Single substitutions in a nanobody against a Halomonas phage tail assembly protein

The target was a phage tail assembly protein from Halomonas, possibly just one domain of it: MDEHGTPEYLTYSGDGHCDIELDRMVTLASGVEVGALRMREPTVEDQVRHDEAKGSEAAKEIATMAHLCEMSPDDIKRLPLKSYKRLQEAYQGFLL

The starting nanobody, numbered sequentially along its chain: QVQLQESGGGLVQPGGSLRLSCAASGLTFSIKAMGWFRQAPGKEREFVAMIFKRSGLTDYADSVKGRFTISRDNGKNTVYLQMDSLKPEDTAVYYCAAGSKLTQYHREPEQYDSWGQGTQVTVSS

Folding the sequences together gives this model.
Amino acid sequence: MDEHGTPEYLTYSGDGHCDIELDRMVTLASGVEVGALRMREPTVEDQVRHDEAKGSEAAKEIATMAHLCEMSPDDIKRLPLKSYKRLQEAYQGFLL
Amino acid sequence: QVQLQESGGGLVQPGGSLRLSCAASGLTFSIKAMGWFRQAPGKEREFVAMIFKRSGLTDYADSVKGRFTISRDNGKNTVYLQMDSLKPEDTAVYYCAAGSKLTQYHREPEQYDSWGQGTQVTVSS
């Protein structure tokens, strides 16, 4: 945690992004390994896209995370749950 | 601003080893990742290896896995590239890079905002 209660693995920038450090390298569907992800700030349009999407609530959330991080839903599904939790925390930090 | 200074390049026989160093100075607290890229004559600059400053996680190009090792000093502002079992195809100018952002695109040169001048590595029989 830094002095503002933000986890050390999250860095919010003034340009509307959050850099998310992972605790391990993760192999994406393409075979590329990644150790960090970058999420853009969600907009009302992103919320509309989520609300209009079909599927389970989990599938819709995964699609939203994929879109915000410029990843595929399959890439998100390959994340360890610990890594996915960091994406959820990053998203919530934009809403505070 | 971040300034990067490479050292350790040179001429070596196939199967030999070299150790490159890159020292960062300036606004080093902004550095989130450091890495190495290389460029052979007539080819595009290609990713070699990188290390995340805080986590210490590393990534390597497939062509160098098991032969090259990236590491950092305790201050995390100097990185090293230990190059073992060198091959003629490793001949290139090696560039140190530092980035102030973290993304899933860490193998892409565009993700790094500071660059060294380059050091020549030549592997020839």
């Amino acid at each position: 945690m830094d002095e503002h209660g933000t986890p050390e693995y999250l860095t919010y920038s003034g340009d509307g992004h959050c850099d998310i450090e992972l605790d391990r390298m993760v192999t994406l569907a393409s075979g590329v390994e990644v150790g960090a992800l970058r999420m853009r700030e969600p907009t009302v349009e992103d919320q509309v896209r989520h609300d209009e999407a079909k599927g389970s609530e989990a599938a819709k959330e995964i699609a939203t995370m994929a879109h915000l991080c410029e990843m595929s839903p399959d890439d998100i599904k390959r994340l360890p749950l610990k890594s996915y939790k960091r994406l959820q925390e990053a998203y919530q930090g934009f809403l505070l | 601003q971040v300034q990067l200074q490479e050292s350790g390049g040179g001429l070596v026989q196939p199967g030999g080893s070299l150790r490159l160093s890159c020292a960062a100075s300036g606004l080093t607290f902004s550095i989130k990742a450091m890495g190495w890229f290389r460029q052979a004559p007539g080819k595009e600059r290609e990713f070699v290896a990188m290390i995340f400053k805080r986590s210490g996680l590393t990534d390597y190009a497939d062509s160098v896995k098991g032969r090259f090792t990236i590491s950092r000093d305790n201050g995390k502002n100097t990185v090293y590239l230990q190059m073992d079992s060198l091959k003629p195809e490793d001949t290139a100018v090696y560039y140190c890079a530092a980035g102030s952002k973290l993304t899933q695109y860490h193998r892409e040169p565009e993700q790094y905002d500071s660059w060294g001048q380059g050091t020549q590595v030549t592997v020839s029989s």

All structures and binding effects described here were predicted by computation, and none was measured.

Mutant 1. With glycine in place of the binder's Arg54, in CDR2, predicted binding fell below that of the starting design, the first reference. Arginine had lain against the target's Glu8 and Glu21, forming salt bridges with both. Glycine, having no side chain, offered only a backbone hydrogen bond to Glu21.

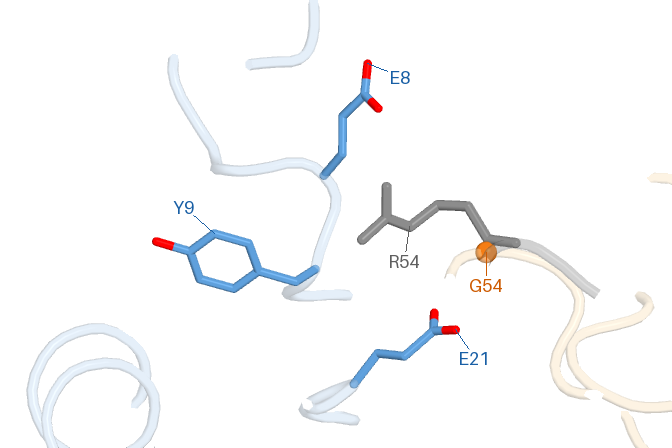
Glycine in place of Arg54 near the target's Glu8, Tyr9 and Glu21, with the old side chain gray, the new residue orange and the target's residues blue. Only one of the repeated predictions is pictured each time, with dashes for its possible hydrogen bonds; the text counts only contacts that most of the models share.

Mutant 2. Valine in place of Arg54 also gave a poorer predicted binder than the reference. It touched the target's Glu21 but could replace neither salt bridge. The two mutants suggested that this acidic patch suited a long, positive side chain, so arginine stayed.

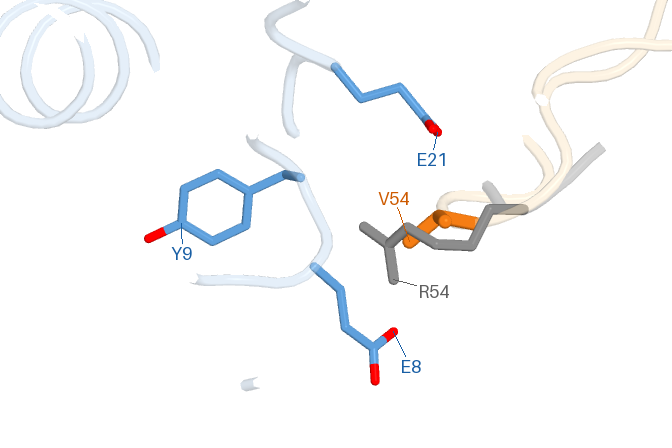
Valine in place of Arg54, with the target's Glu8, Tyr9 and Glu21.

Mutant 3. Asparagine in place of Asp59, in CDR2, made little difference to predicted binding. The neutral amide kept the contact with the target's Met25 and turned a like-charge encounter with Glu33 into a hydrogen bond. That apparently favorable exchange brought no clear gain, and aspartate remained.

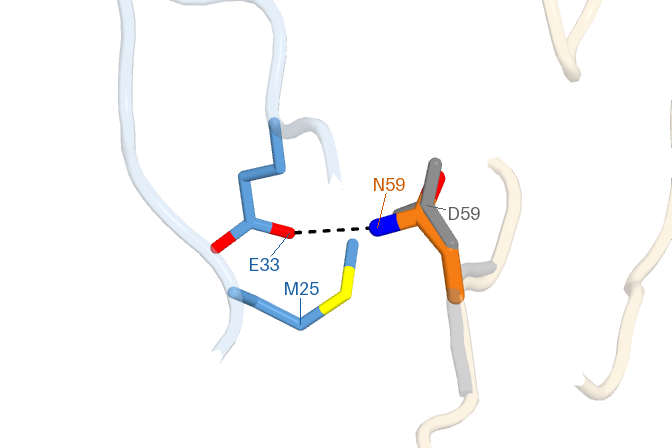
Asparagine in place of Asp59, with the target's Met25 and Glu33.

Mutant 4. What isoleucine in place of Leu57, in CDR2, did to modelled binding was weaken it. Like leucine, it rested on the target's Arg24 and Met25, and it also reached Asp23. However, the binder's Arg54 lost its salt bridge to Glu8, hinting that branching nearer the backbone disturbed the loop.

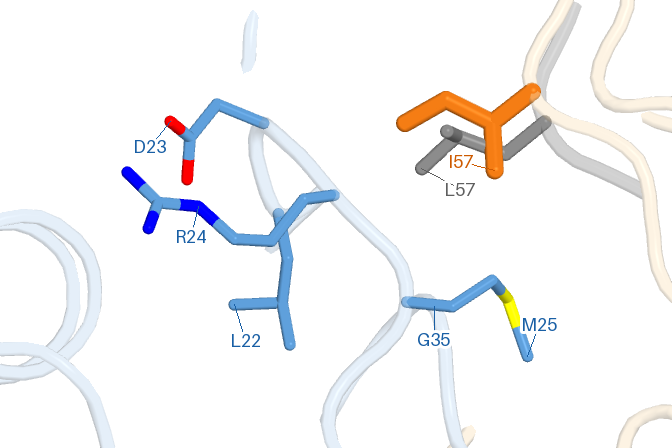
Isoleucine in place of Leu57, with the target's Asp23, Arg24 and Met25.

Mutant 5. Predicted binding improved with threonine in place of Ser55, in CDR2. Serine had made a backbone hydrogen bond to the target's Glu21, whereas threonine only grazed Glu21 and Leu22. The contacts did not explain the gain. This mutant became the reference.

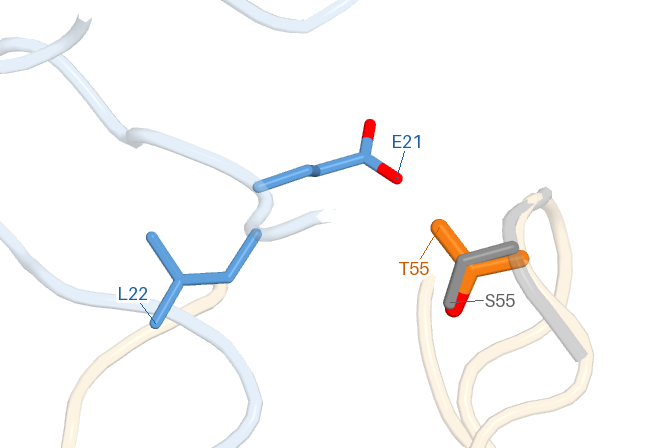
Threonine in place of Ser55, with the target's Glu21 and Leu22.

Mutant 6. Arginine in place of Lys53, in CDR2, was predicted to be on par with the reference. Neither side chain made lasting contact with the target, so trading one positive group for another presumably mattered little. Lysine stayed.

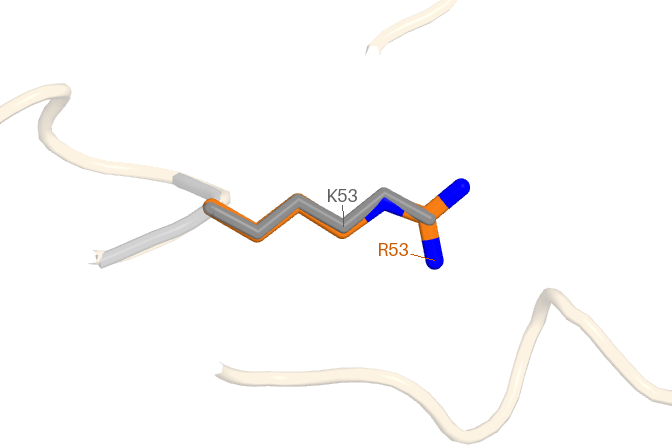
Arginine in place of Lys53, with no target residue near enough to be drawn.

Mutant 7. Glutamine in place of Phe52, in CDR2, impaired modelled binding. The ring had covered the target's Gly35 and Ala36. Glutamine hydrogen-bonded to the Gly35 backbone but lost Ala36, and a flexible polar chain was probably a poor substitute for a flat aromatic face.

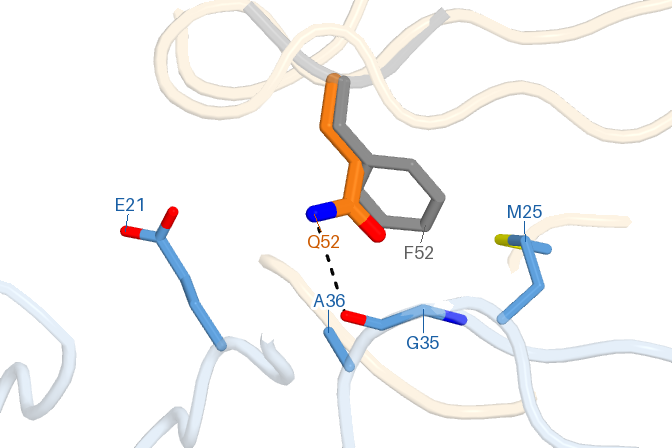
Glutamine in place of Phe52, with the target's Met25, Gly35 and Ala36.

Mutant 8. The computed effect of tyrosine in place of Phe52 was to strengthen binding. It kept the contacts with the target's Gly35 and Ala36, reached Met25 and hydrogen-bonded to the Gly35 backbone. Having both ring and hydroxyl seemed to outweigh losses elsewhere, including two backbone bonds from the binder's Gln104. Tyr52 joined Thr55 in the reference.

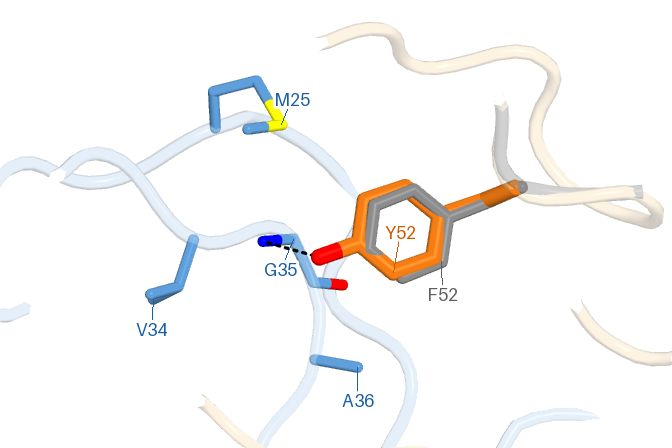
Tyrosine in place of Phe52, with the target's Met25, Gly35 and Ala36.

Mutant 9. Binding after alanine went in place of Leu102, in CDR3, was predicted to be about the same. Alanine gave up packing against the target's Asp19 and Ala36 but still touched Glu21 and kept the backbone hydrogen bond to Asp19. The binder's Gln104 regained its two bonds, perhaps offsetting this and the loss of the bonds from Lys32 and Arg54 to the target's Thr11 and Glu8. Leucine was retained.

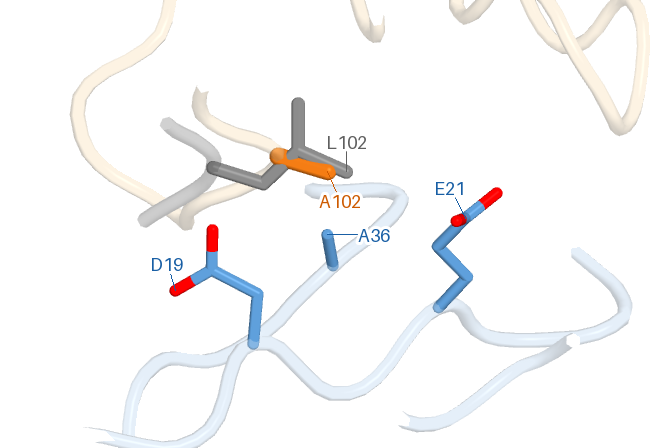
Alanine in place of Leu102, with the target's Asp19, Glu21 and Ala36.

Mutant 10. Leucine in place of Lys32, in CDR1, gave a far poorer predicted binder. Lysine had touched and hydrogen-bonded to the target's Thr11, while leucine merely brushed Asp19. Since mutant 9 had tolerated losing that bond, lysine's reach or its charge near an acidic surface may also have counted.

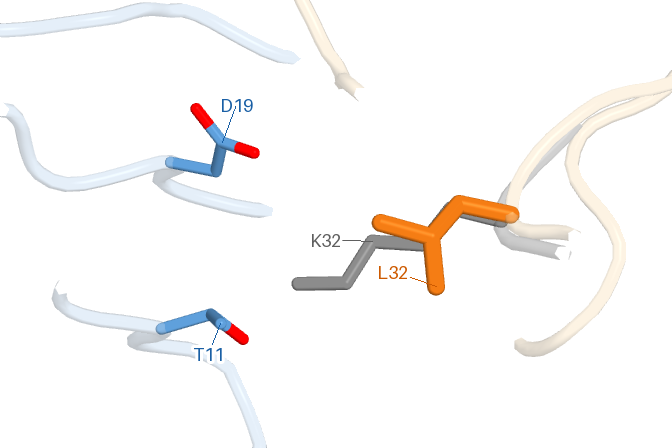
Leucine in place of Lys32, with the target's Thr11 and Asp19.

Mutant 11. Threonine in place of Tyr105, in CDR3, was expected to impair binding. Tyrosine had hydrogen-bonded to the target's Glu70. Threonine also carries a hydroxyl, but was apparently too short to deliver it and made no stable contact.

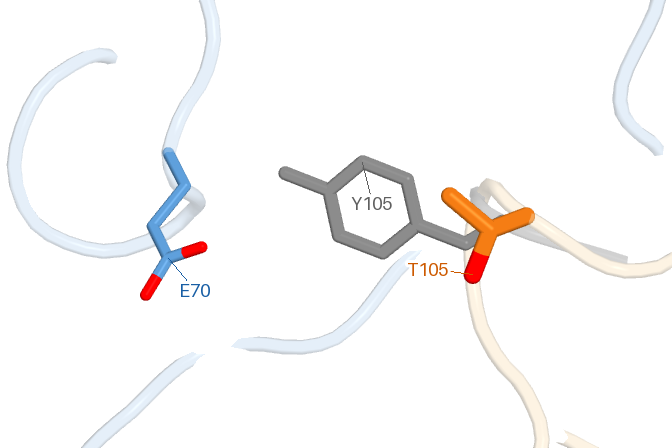
Threonine in place of Tyr105, with the target's Glu70.

Mutant 12. What serine in place of Thr103, in CDR3, did to predicted binding was strengthen it. Both residues lay against the target's Arg38, but with serine the binder's Gln104 recovered its hydrogen bonds to the backbone of Ala36 and Arg38. Removing a methyl group may have let the loop settle against that strand. Ser103 entered the reference.

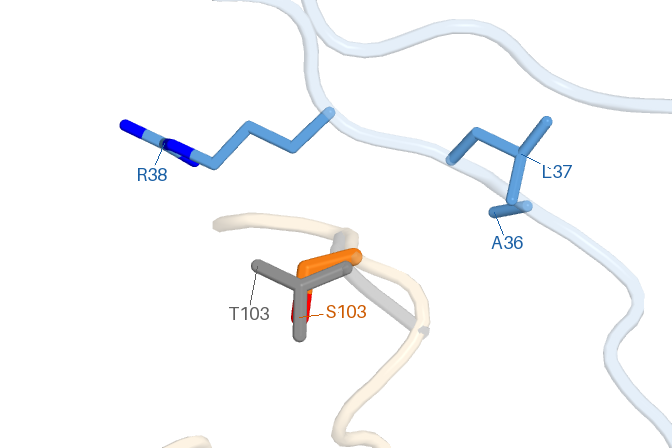
Serine in place of Thr103, with the target's Ala36, Leu37 and Arg38.

Mutant 13. Modelled binding was reduced with glutamine in place of Tyr52. The hydrogen bond to the target's Gly35 backbone survived, but the contact with Met25 did not. As in mutant 7, that bond seemed insufficient without the ring.

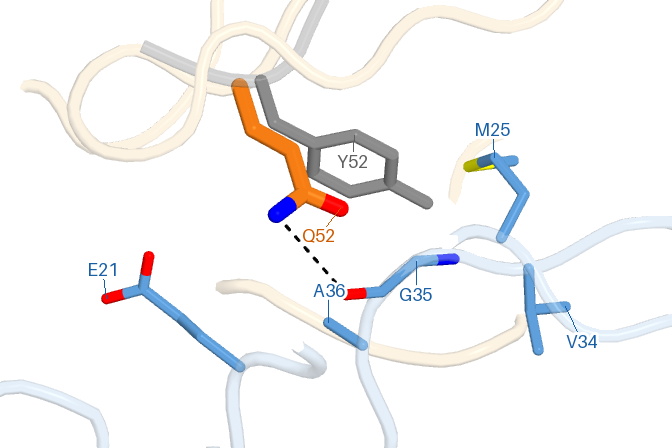
Glutamine in place of Tyr52, with the target's Met25 and Gly35.

Mutant 14. Tryptophan in place of Asp59 made a poorer binder than the reference in the prediction. It kept the contact with the target's Met25 and added one with Glu33. Given that asparagine had been tolerated, the likely problem was a bulky, mostly nonpolar ring beside a carboxylate.

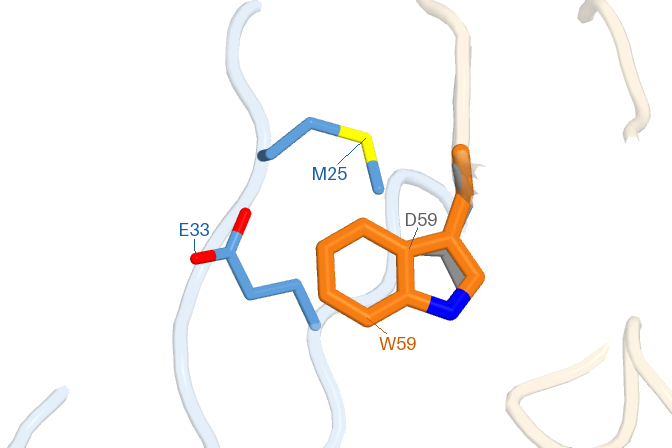
Tryptophan in place of Asp59, with the target's Met25 and Glu33.

Mutant 15. Threonine in place of Leu57 sharply impaired predicted binding. It still touched the target's Met25 but no longer reached Arg24. Threonine branches near the backbone like isoleucine, and being shorter and more polar as well may explain its larger penalty.

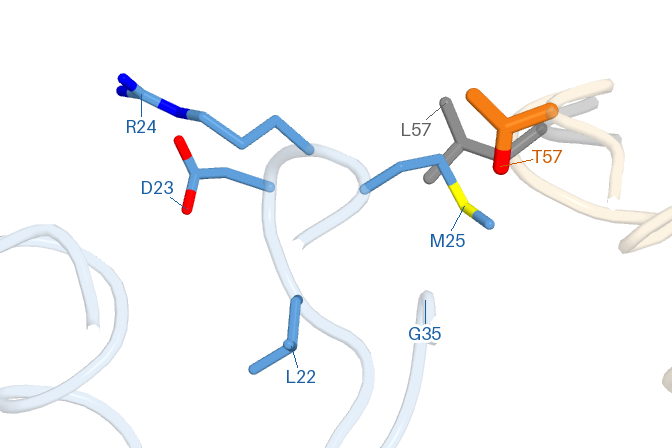
Threonine in place of Leu57, with the target's Arg24 and Met25.

Mutant 16. The computed effect of tyrosine in place of Leu102 was to weaken binding greatly. It kept leucine's packing partners and hydrogen-bonded to the target's Glu21, but the backbone bond to Asp19 vanished, as did Gln104's bonds to the target's Ala36 and Arg38. With alanine tolerated here, the large ring probably pushed CDR3 out of position.

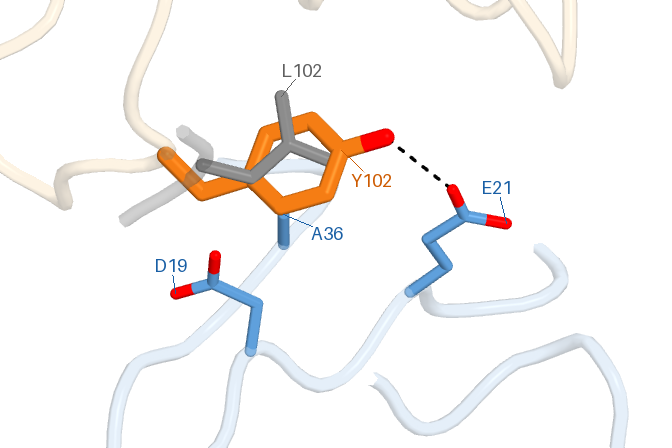
Tyrosine in place of Leu102, with the target's Asp19, Glu21 and Ala36.

Mutant 17. Predicted binding dropped steeply with threonine in place of Tyr52. Threonine hydrogen-bonded to the target's Glu21 but lost Met25 and Gly35 entirely. It was presumably too small to cover the surface that the ring had occupied.

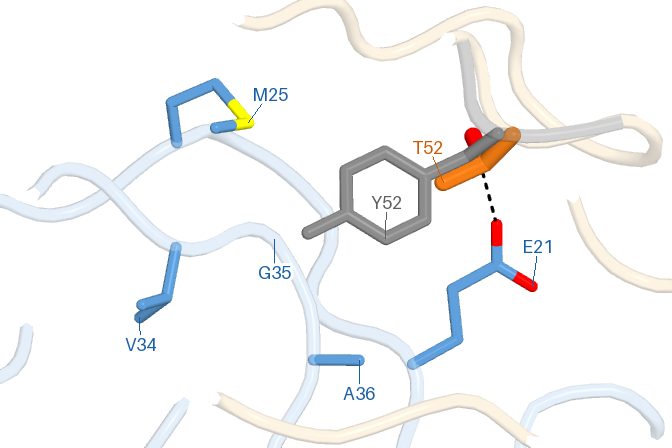
Threonine in place of Tyr52, with the target's Glu21, Met25 and Gly35.

The best design was mutant 12, carrying Tyr52, Thr55 and Ser103. It was predicted to bind far better than the starting nanobody, with a confidently modelled interface.

Its sequence: QVQLQESGGGLVQPGGSLRLSCAASGLTFSIKAMGWFRQAPGKEREFVAMIYKRTGLTDYADSVKGRFTISRDNGKNTVYLQMDSLKPEDTAVYYCAAGSKLSQYHREPEQYDSWGQGTQVTVSS

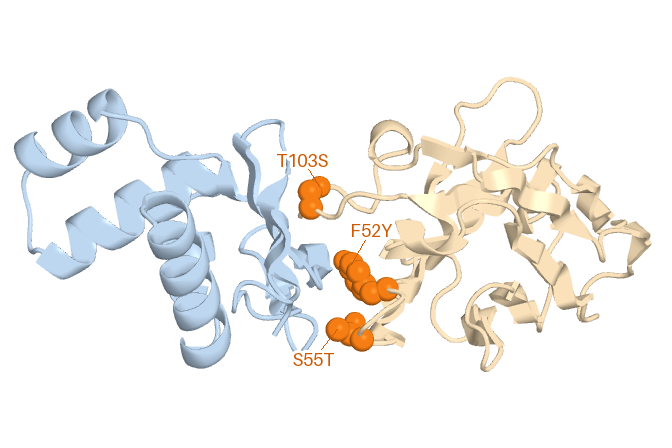
The final complex, with the target pale blue, the binder pale orange and the side chains that differ from the start as orange spheres.

For this target, the predictions favored a binder that combined snug packing with well-placed polar groups. In CDR2, that meant an aromatic ring at 52, preferably tyrosine, over the target's Met25 and Gly35, arginine at 54 for Glu8 and Glu21, and leucine at 57 against Arg24 and Met25. Threonine was preferred to serine at 55, and aspartate or asparagine served at 59. In CDR1, lysine was favored at 32, beside the target's Thr11.

In CDR3, the predictions favored room for backbone hydrogen bonds: leucine or alanine at 102 to keep the bond to the target's Asp19, and serine at 103 beside Gln104, which bonded to the backbone of the target's Ala36, Arg38 and Cys69. Position 105 appeared to need tyrosine's reach to meet Glu70. The predictions went against bulky rings at 59 and 102, nonaromatic residues at 52, early branching at 57, and uncharged replacements for Lys32 or Arg54. An extra contact or hydrogen bond often failed to help, especially when it came at the cost of existing ones.